# Tuning an antibody against a VOC domain protein

The target is a VOC domain-containing protein, possibly just one domain of it. The site combines exposed strands with the end of a helix and the loop that follows.

Target sequence: MFYKSRVMLYAEDVLKISQFFIEQLGAETVETIELPQGDHSIVLRLSKEFELAIFPKAFVQRFSPEVLGPPPSIIFFTKEFEALYEKIETAGEMIENNGLLTFNFSDPEGNYFVIGKAGNL

Starting antibody Fv: VH: EVQLVQSGAEVKKPGASVKVSCKASGYIFTIHFMHWVRQAPGQGLEWIGYIKTANGKPTYRRKFQGRVTMTADTSTSTVYMELSSLRSEDTAVYYCARGDGKYPNSGFAYWGQGTLVTVSS VL: DVQVTQSPSSLSASVGDRVTITCRSSQSVSRYSISSGLSWYLHKPGKAPQLLIYEISNRASGVPDRFSGSGSGTDFTLTISSLQPEDFATYYCQQEYDERSTFGQGTKVEIK

This is the structural model for those sequences.
């Protein structure tokens, strides 16, 4: 059985995207990966078992262009829902679907994500 | 039942300011953004901007940047729109409007009754 | 700067006619996008606008089935299959992106 998930995000500006997740979602840097030709990747932890690894698009275009595509759709469930709704600058309008409250947000490069309200998680 | 009730008609001189109110009821005020739309005589609908009622952060159409101020009072469930440096072309009916809340960017399902602002010398 | 253009600017029609109004956006809209949408409104003097269609083709609550929306990419259509006396009004399309909005110039539907 899996004990940890790591999702890859590809960014034009790895530092800018990393800073956004750290400052607005409370992510922690857990690793910096050195890449060829002076590039680097930053790995962020958002929960005990979930990480984001942010890689430069330029690096991926050169070495593994087949993995570039639409970013993954992610819902982050949280008990801090209302606080994030107020804090995240790009937060869209809250919606309700089948008793689940959500809102979307975008990162500085226009990638969209969703925050969901946790029940008793 | 969702209701948006606006303040009464206003007559102003050029160069003055006007502040229109929109009192919301029938829903949790801080969940939904409030939009403002106007229609000048013989003209189409024109979007002015919106305010995030949860944190009071507005977004304005570029044309109105610097002349419009939107605020929200959560204790009275009321949004205000103030337009300064009035000109005759600002004569219009001003509406507050709210989305349905089921899908993002899904049009305005709820409208205030409109407030006529007349700017004349 | 999203631009939204309607055509025609006005039309004359009789009760029972099929009416078609087109809307062209300078930016693409896809159905079910979380960041964008296209809607249609009916507006009569002295009344607030009434939402007819959202997300290109979904009818708003209480809107009769003679109203339908279609389109993709940058080109969209509102169709009234059999015009009724209460349908003589001005119609607007609206494009939204990240809660920002642009309305078309309007199409006035007049009695012939």
């Amino acid at each position: 059985m899996f004990y940890k998930s790591r999702v890859m995000l590809y960014a034009e500006d790895v530092l800018k995207i990393s800073q956004f997740f750290i400052e607005q979602l409370g992510a922690e840097t857990v690793e910096t990966i050195e890449l060829p030709q002076g590039d680097h990747s930053i790995v962020l932890r958002l929960s005990k078992e979930f990480e984001l690894a942010i890689f430069p698009k330029a690096f991926v275009q050169r070495f593994s262009p087949e993995v570039l595509g639409p970013p993954p759709s992610i819902i982050f469930f949280t008990k801090e829902f209302e606080a994030l709704y107020e804090k995240i600058e790009t937060a869209g309008e809250m919606i309700e679907n089948n008793g689940l409250l959500t809102f979307n947000f975008s990162d500085p490069e226009g990638n969209y994500f969703v925050i969901g309200k946790a029940g008793n998680l | 039942e969702v209701q948006l009730v606006q303040s009464g008609a206003e007559v102003k001189k050029p160069g003055a300011s006007v502040k229109v109110s929109c009192k919301a009821s029938g829903y949790i005020f801080t969940i939904h953004f409030m939009h403002w739309v106007r229609q000048a005589p013989g003209q189409g609908l024109e979007w002015i901007g919106y305010i995030k009622t949860a944190n009071g952060k507005p977004t304005y159409r570029r044309k109105f940047q610097g002349r419009v101020t939107m605020t929200a009072d959560t204790s009275t469930s009321t949004v205000y729109m103030e337009l300064s440096s009035l000109r005759s072309e600002d004569t219009a009916v001003y509406y507050c409007a709210r989305g349905d809340g089921k899908y993002p960017n899904s049009g305005f399902a709820y409208w205030g009754q409109g407030t006529l602002v007349t700017v004349s010398s | 700067d999203v631009q939204v253009t309607q055509s025609p600017s006005s039309l004359s029609a009789s009760v029972g006619d099929r009416v078609t109004i087109t809307c062209r956006s300078s930016q693409s809209v896809s159905r079910y996008s979380i960041s964008s949408g296209l809607s249609w409104y009916l507006h009569k003097p002295g009344k607030a606008p009434q939402l007819l269609i959202y997300e290109i083709s979904n009818r708003a609550s209480g809107v009769p089935d003679r109203f339908s929306g279609s389109g993709s990419g940058t080109d969209f259509t509102l169709t009234i299959s059999s015009l009724q006396p209460e349908d003589f009004a001005t119609y607007y399309c609206q494009q939204e992106y990240d809660e920002r909005s642009t309305f078309g110039q309007g199409t006035k539907v007049e009695i012939k």

Numbering runs sequentially along each chain, and antibody residues are marked heavy or light. Every structure and binding effect here is computed, not measured. Each mutant is compared with the template, the best design so far.

What does heavy P104R do to a position where proline rests against target I95? The mutant is a better predicted binder and becomes the template. Arginine reaches target G92 and hydrogen-bonds to target N104, which apparently outweighs light E99 now lying near the like-charged target E93.

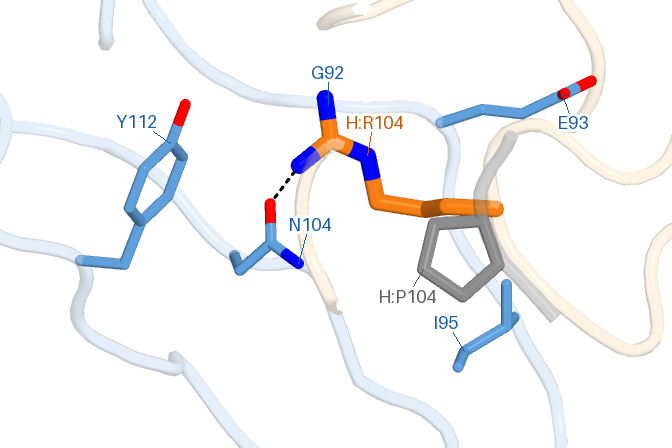
Heavy P104R near target G92, I95 and N104, with the old side chain gray, the new one orange and the target blue. Only one of the repeated predictions is pictured each time, with dashes for its possible hydrogen bonds; only those that persist from model to model count as bonds in the text.

How do heavy I31Y, H32L, A54R and G101Q fare together? The isoleucine contacts target Y85 and M94, the histidine hydrogen-bonds to target E93, the alanine touches target Y85, and the glycine grazes target M94 through E96. Predicted binding is improved, and all four are kept. Heavy R54 hydrogen-bonds to the backbone of target Y85, E86, I88, E89 and A91, plausibly because carbonyls exposed at a helix end welcome a positive donor. Heavy Y31 and Q101 pair backbone to backbone with target M94 and E96, while heavy L32 lies against target E93. No single mutation can take the credit.

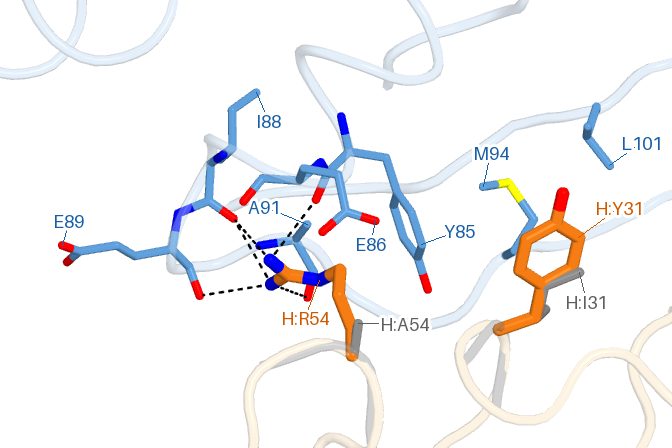
Heavy A54R and I31Y near target Y85, E89 and M94, with the old binder laid onto the new pose.

What happens with heavy R54L and R104L? The first arginine bonds to the helix end, and the second now contacts target I95, T102 and N104. The pair is predicted to destabilize the complex greatly. Heavy L54 touches target Y85 and E86, and heavy L104 touches target I95, but the arginines' hydrogen bonds are gone, which probably explains the loss.

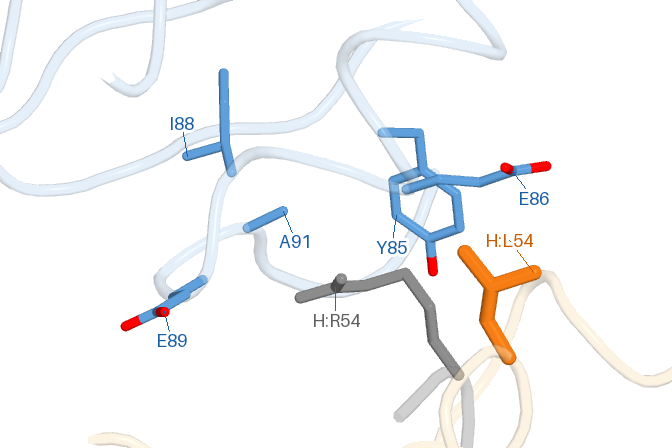
Heavy R54L beside target Y85, E86 and E89.

What about heavy Y31L, where tyrosine lies against target Y85 and M94 and bonds to both through its backbone? This is a much poorer predicted binder. Leucine touches both residues but loses the bond to target Y85, and heavy R54 lets go of target E89 and A91. The change seems to unsettle the neighboring network.

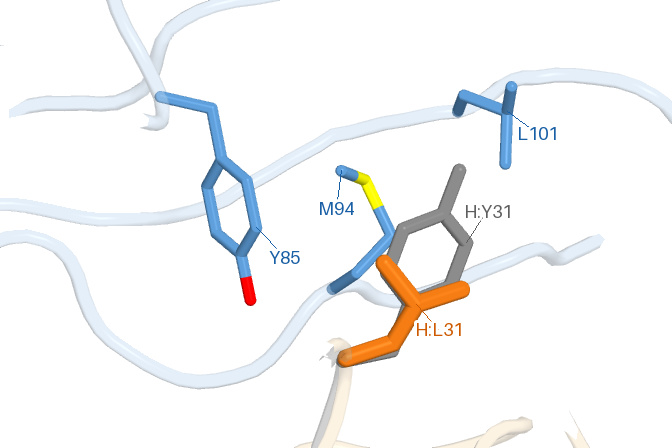
Heavy Y31L among target Y85, M94 and L101.

Heavy K52 hydrogen-bonds to the backbone of target E89 and A91, so what follows from heavy K52H? Predicted binding is reduced. Histidine holds only target A91, and heavy R54 again loses target E89 and A91. A shorter, mostly neutral side chain is probably a weaker partner for this loop's carbonyls.

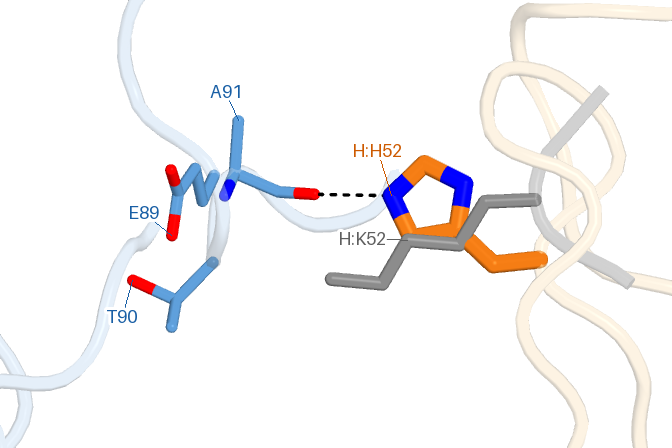
Heavy K52H beside target E89, T90 and A91.

How does heavy R54Y fare, putting a ring where arginine bonds to the helix end? It makes a far poorer predicted binder. Like leucine, tyrosine leans on target Y85 and E86 without bonding to the backbone, suggesting that surface contact cannot replace arginine's charge and donors.

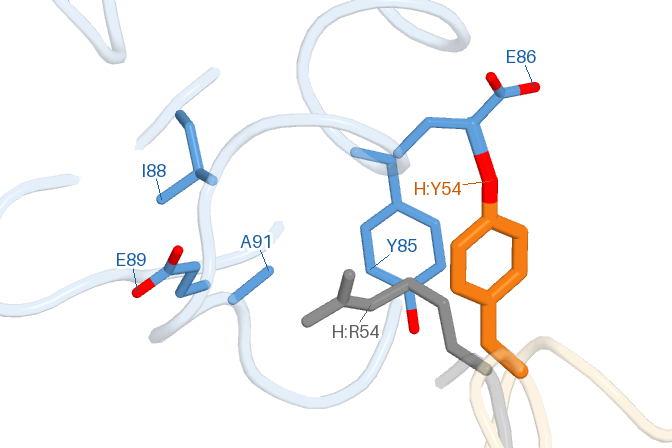
Heavy R54Y beside target Y85, E86 and A91.

What does heavy R104G do, removing the side chain that touches target I95 and N104 and bonds to target T102? It is predicted to destabilize the complex. Glycine only brushes target I95, so reach appears to matter, and added loop flexibility may also cost something.

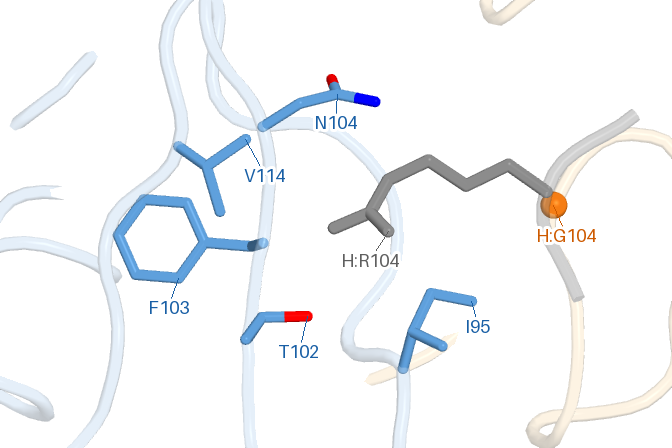
Heavy R104G near target I95, T102 and N104.

What comes of heavy L32Y, where leucine sits against target E93? Predicted binding is sharply reduced. The mutant cannot be placed reliably on the target, so contacts offer no explanation, though the ring may be too bulky.

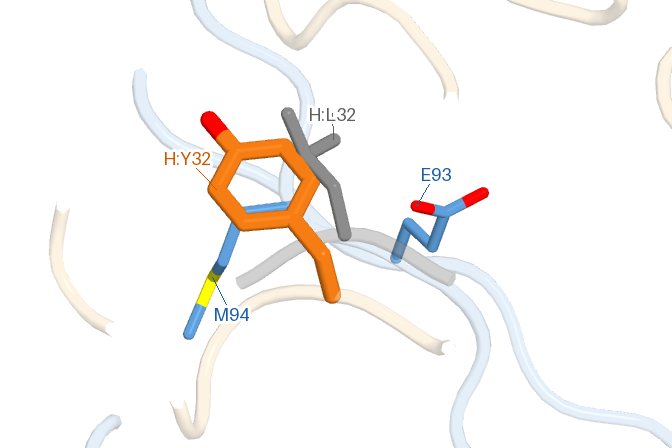
Heavy L32Y near target E93 and M94.

What if heavy T30V, Y31W and R54F come with light I34L? All three original heavy residues hydrogen-bond to target Y85, among other contacts, and light I34 touches target N104 and Y112. The result is a poorer predicted binder. Heavy W31 spreads over target M94, E96 and L101, and light L34 reaches target V114, but the bonds to target Y85 and the rest of the helix end disappear. Losing heavy R54 is a likely contributor, given the earlier mutants.

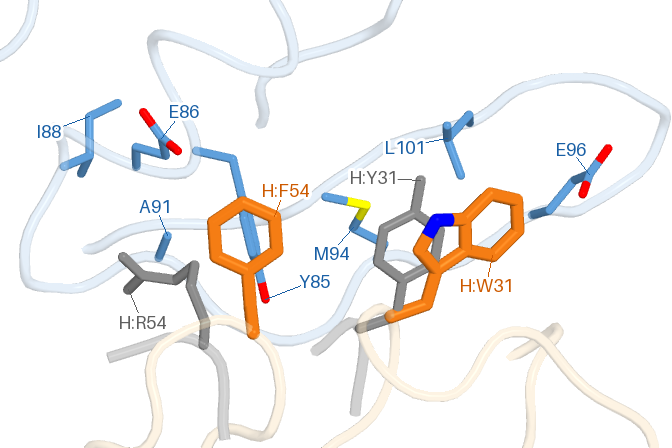
Heavy R54F and Y31W near target Y85, M94 and L101.

How do heavy Y31R and light I34P fare? The tyrosine contacts target Y85 and M94, and the isoleucine contacts target N104 and Y112. Together they are predicted to stabilize the complex, and both join the template. Heavy R31 keeps the backbone hydrogen bonds and adds a salt bridge to target E96, while light P34 stays against target Y112. The charge pair is an appealing explanation, although neither mutation is tested alone.

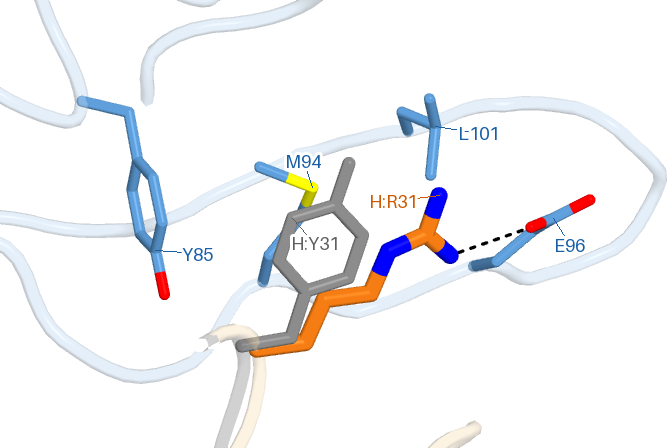
Heavy Y31R among target Y85, M94 and E96.

What is the effect of heavy T30Y, F33H, D100I and Q101K? The threonine's backbone bonds to target Y85, the phenylalanine covers target G92 and E93, the aspartate skims target I95, and the glutamine's backbone pairs with target E96. Predicted binding is greatly reduced. No dependable bound structure emerges, so the loss cannot be traced to any one mutation.

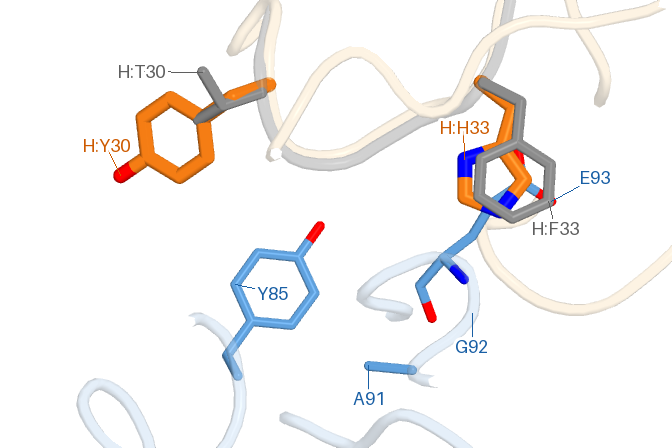
Heavy F33H and T30Y near target Y85, G92 and E93, with the mutant laid onto the template's pose.

What does heavy Q101L change, given that glutamine pairs with target E96 through its backbone? The mutant is a poorer predicted binder. That bond survives, so the contacts do not explain the result. A polar side chain may simply suit this spot better.

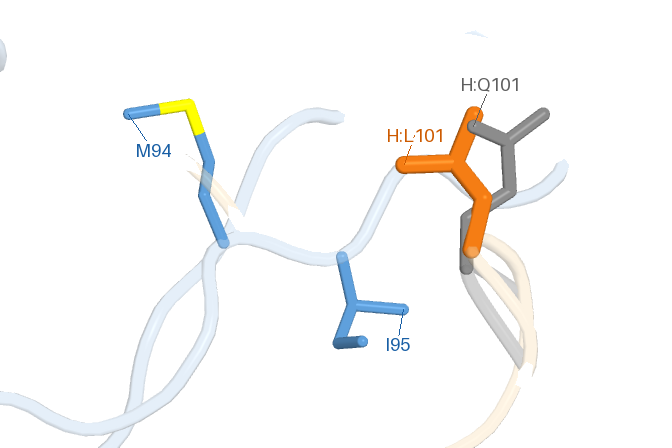
Heavy Q101L beside target M94 and I95.

How about heavy R31W and R104Y with light S35Y and D98I? Heavy R31 bonds to target Y85, M94 and E96, heavy R104 contacts target I95 and T102 through N104, and both light residues contact target Y112. This set is predicted to destabilize the complex. Heavy Y104 preserves most of arginine's contacts, and light Y35 bonds to the backbone of target Y112. However, heavy W31 loses the salt bridge and the bond to target Y85, and light I98 loses aspartate's hydrogen bond, which may outweigh that gain.

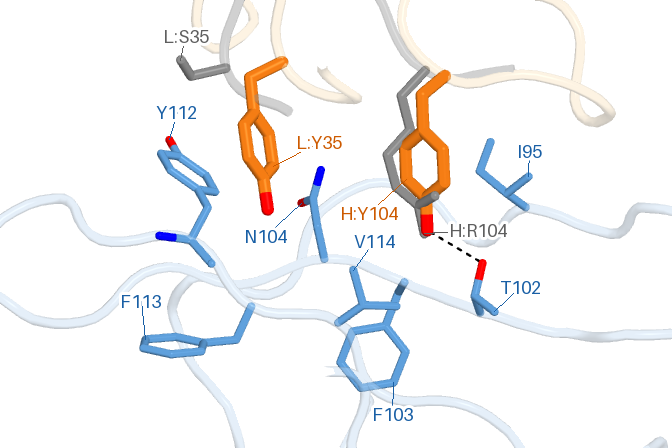
Heavy R104Y and light S35Y near target T102, N104 and Y112.

What happens when heavy F33I and Q101R replace the ring over target G92 and E93 and the glutamine paired with target E96? The mutant is a far poorer predicted binder, and its placement is uncertain. Both mutants that lose heavy F33 behave this way, hinting that the ring matters, but both also change heavy Q101.

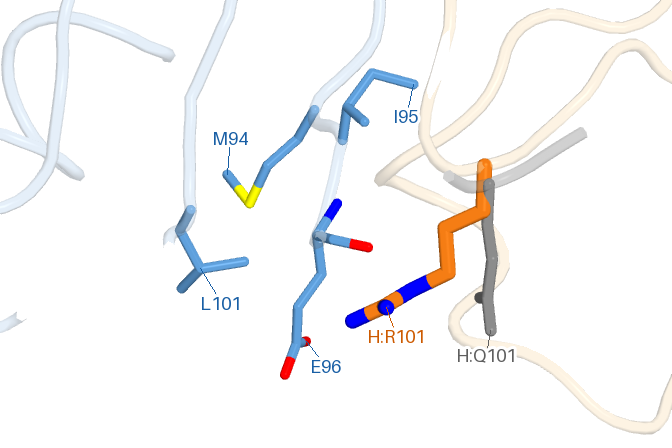
Heavy Q101R near target M94, I95 and E96, with the mutant laid onto the template's pose.

What do heavy R31K and R104F do alongside light S35G and D98E? The arginines' partners include target E96 and T102, and the light residues meet target Y112. Predicted binding is much reduced. Heavy K31 keeps the backbone bonds but not the salt bridge, heavy F104 only grazes target I95, and neither new light residue holds a steady contact. Light E99 picks up a bond to target Y112, but the losses probably add up.

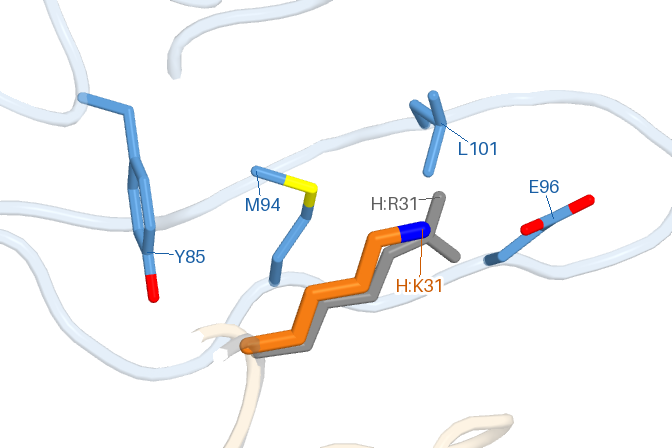
Heavy R31K among target Y85, M94 and E96.

The best design carries heavy I31R, H32L, A54R, G101Q and P104R, plus light I34P. It is a far better predicted binder than the start, with a confidently modelled interface.

Final sequence: VH: EVQLVQSGAEVKKPGASVKVSCKASGYIFTRLFMHWVRQAPGQGLEWIGYIKTRNGKPTYRRKFQGRVTMTADTSTSTVYMELSSLRSEDTAVYYCARGDQKYRNSGFAYWGQGTLVTVSS VL: DVQVTQSPSSLSASVGDRVTITCRSSQSVSRYSPSSGLSWYLHKPGKAPQLLIYEISNRASGVPDRFSGSGSGTDFTLTISSLQPEDFATYYCQQEYDERSTFGQGTKVEIK

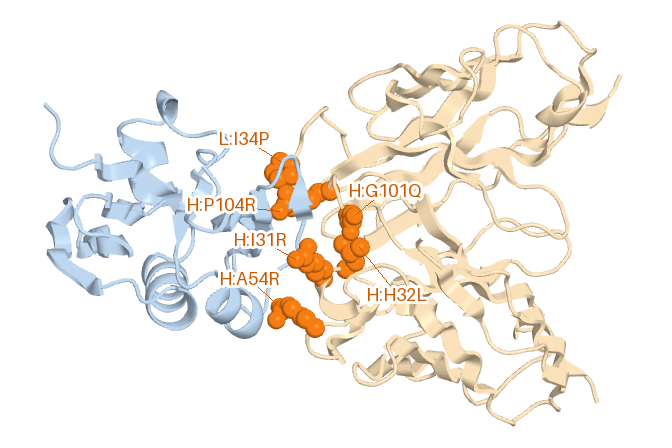
The final complex, with the target pale blue, the binder pale orange and side chains that differ from the start as orange spheres.

The predictions favor long, positive hydrogen-bond donors on the heavy chain. Heavy R54 and K52 meet the target backbone at the helix end and loop, and heavy R104 reaches across the strands to target T102. Single mutations support all three. Heavy R31 combines backbone bonds to target Y85 and M94 with a salt bridge to target E96.

Around these, the favored design keeps leucine at heavy 32 and glutamine at heavy 101. With less direct support, it has a ring at heavy 33 over target G92 and E93, and light P34, S35 and D98 around target Y112. The predictions argue against greasy or aromatic replacements at heavy 54, histidine at heavy 52, tyrosine at heavy 32, leucine at heavy 31 or 101, and glycine at heavy 104. Above all, they favor keeping the hydrogen bonds to the target's exposed backbone over trading them for hydrophobic contact.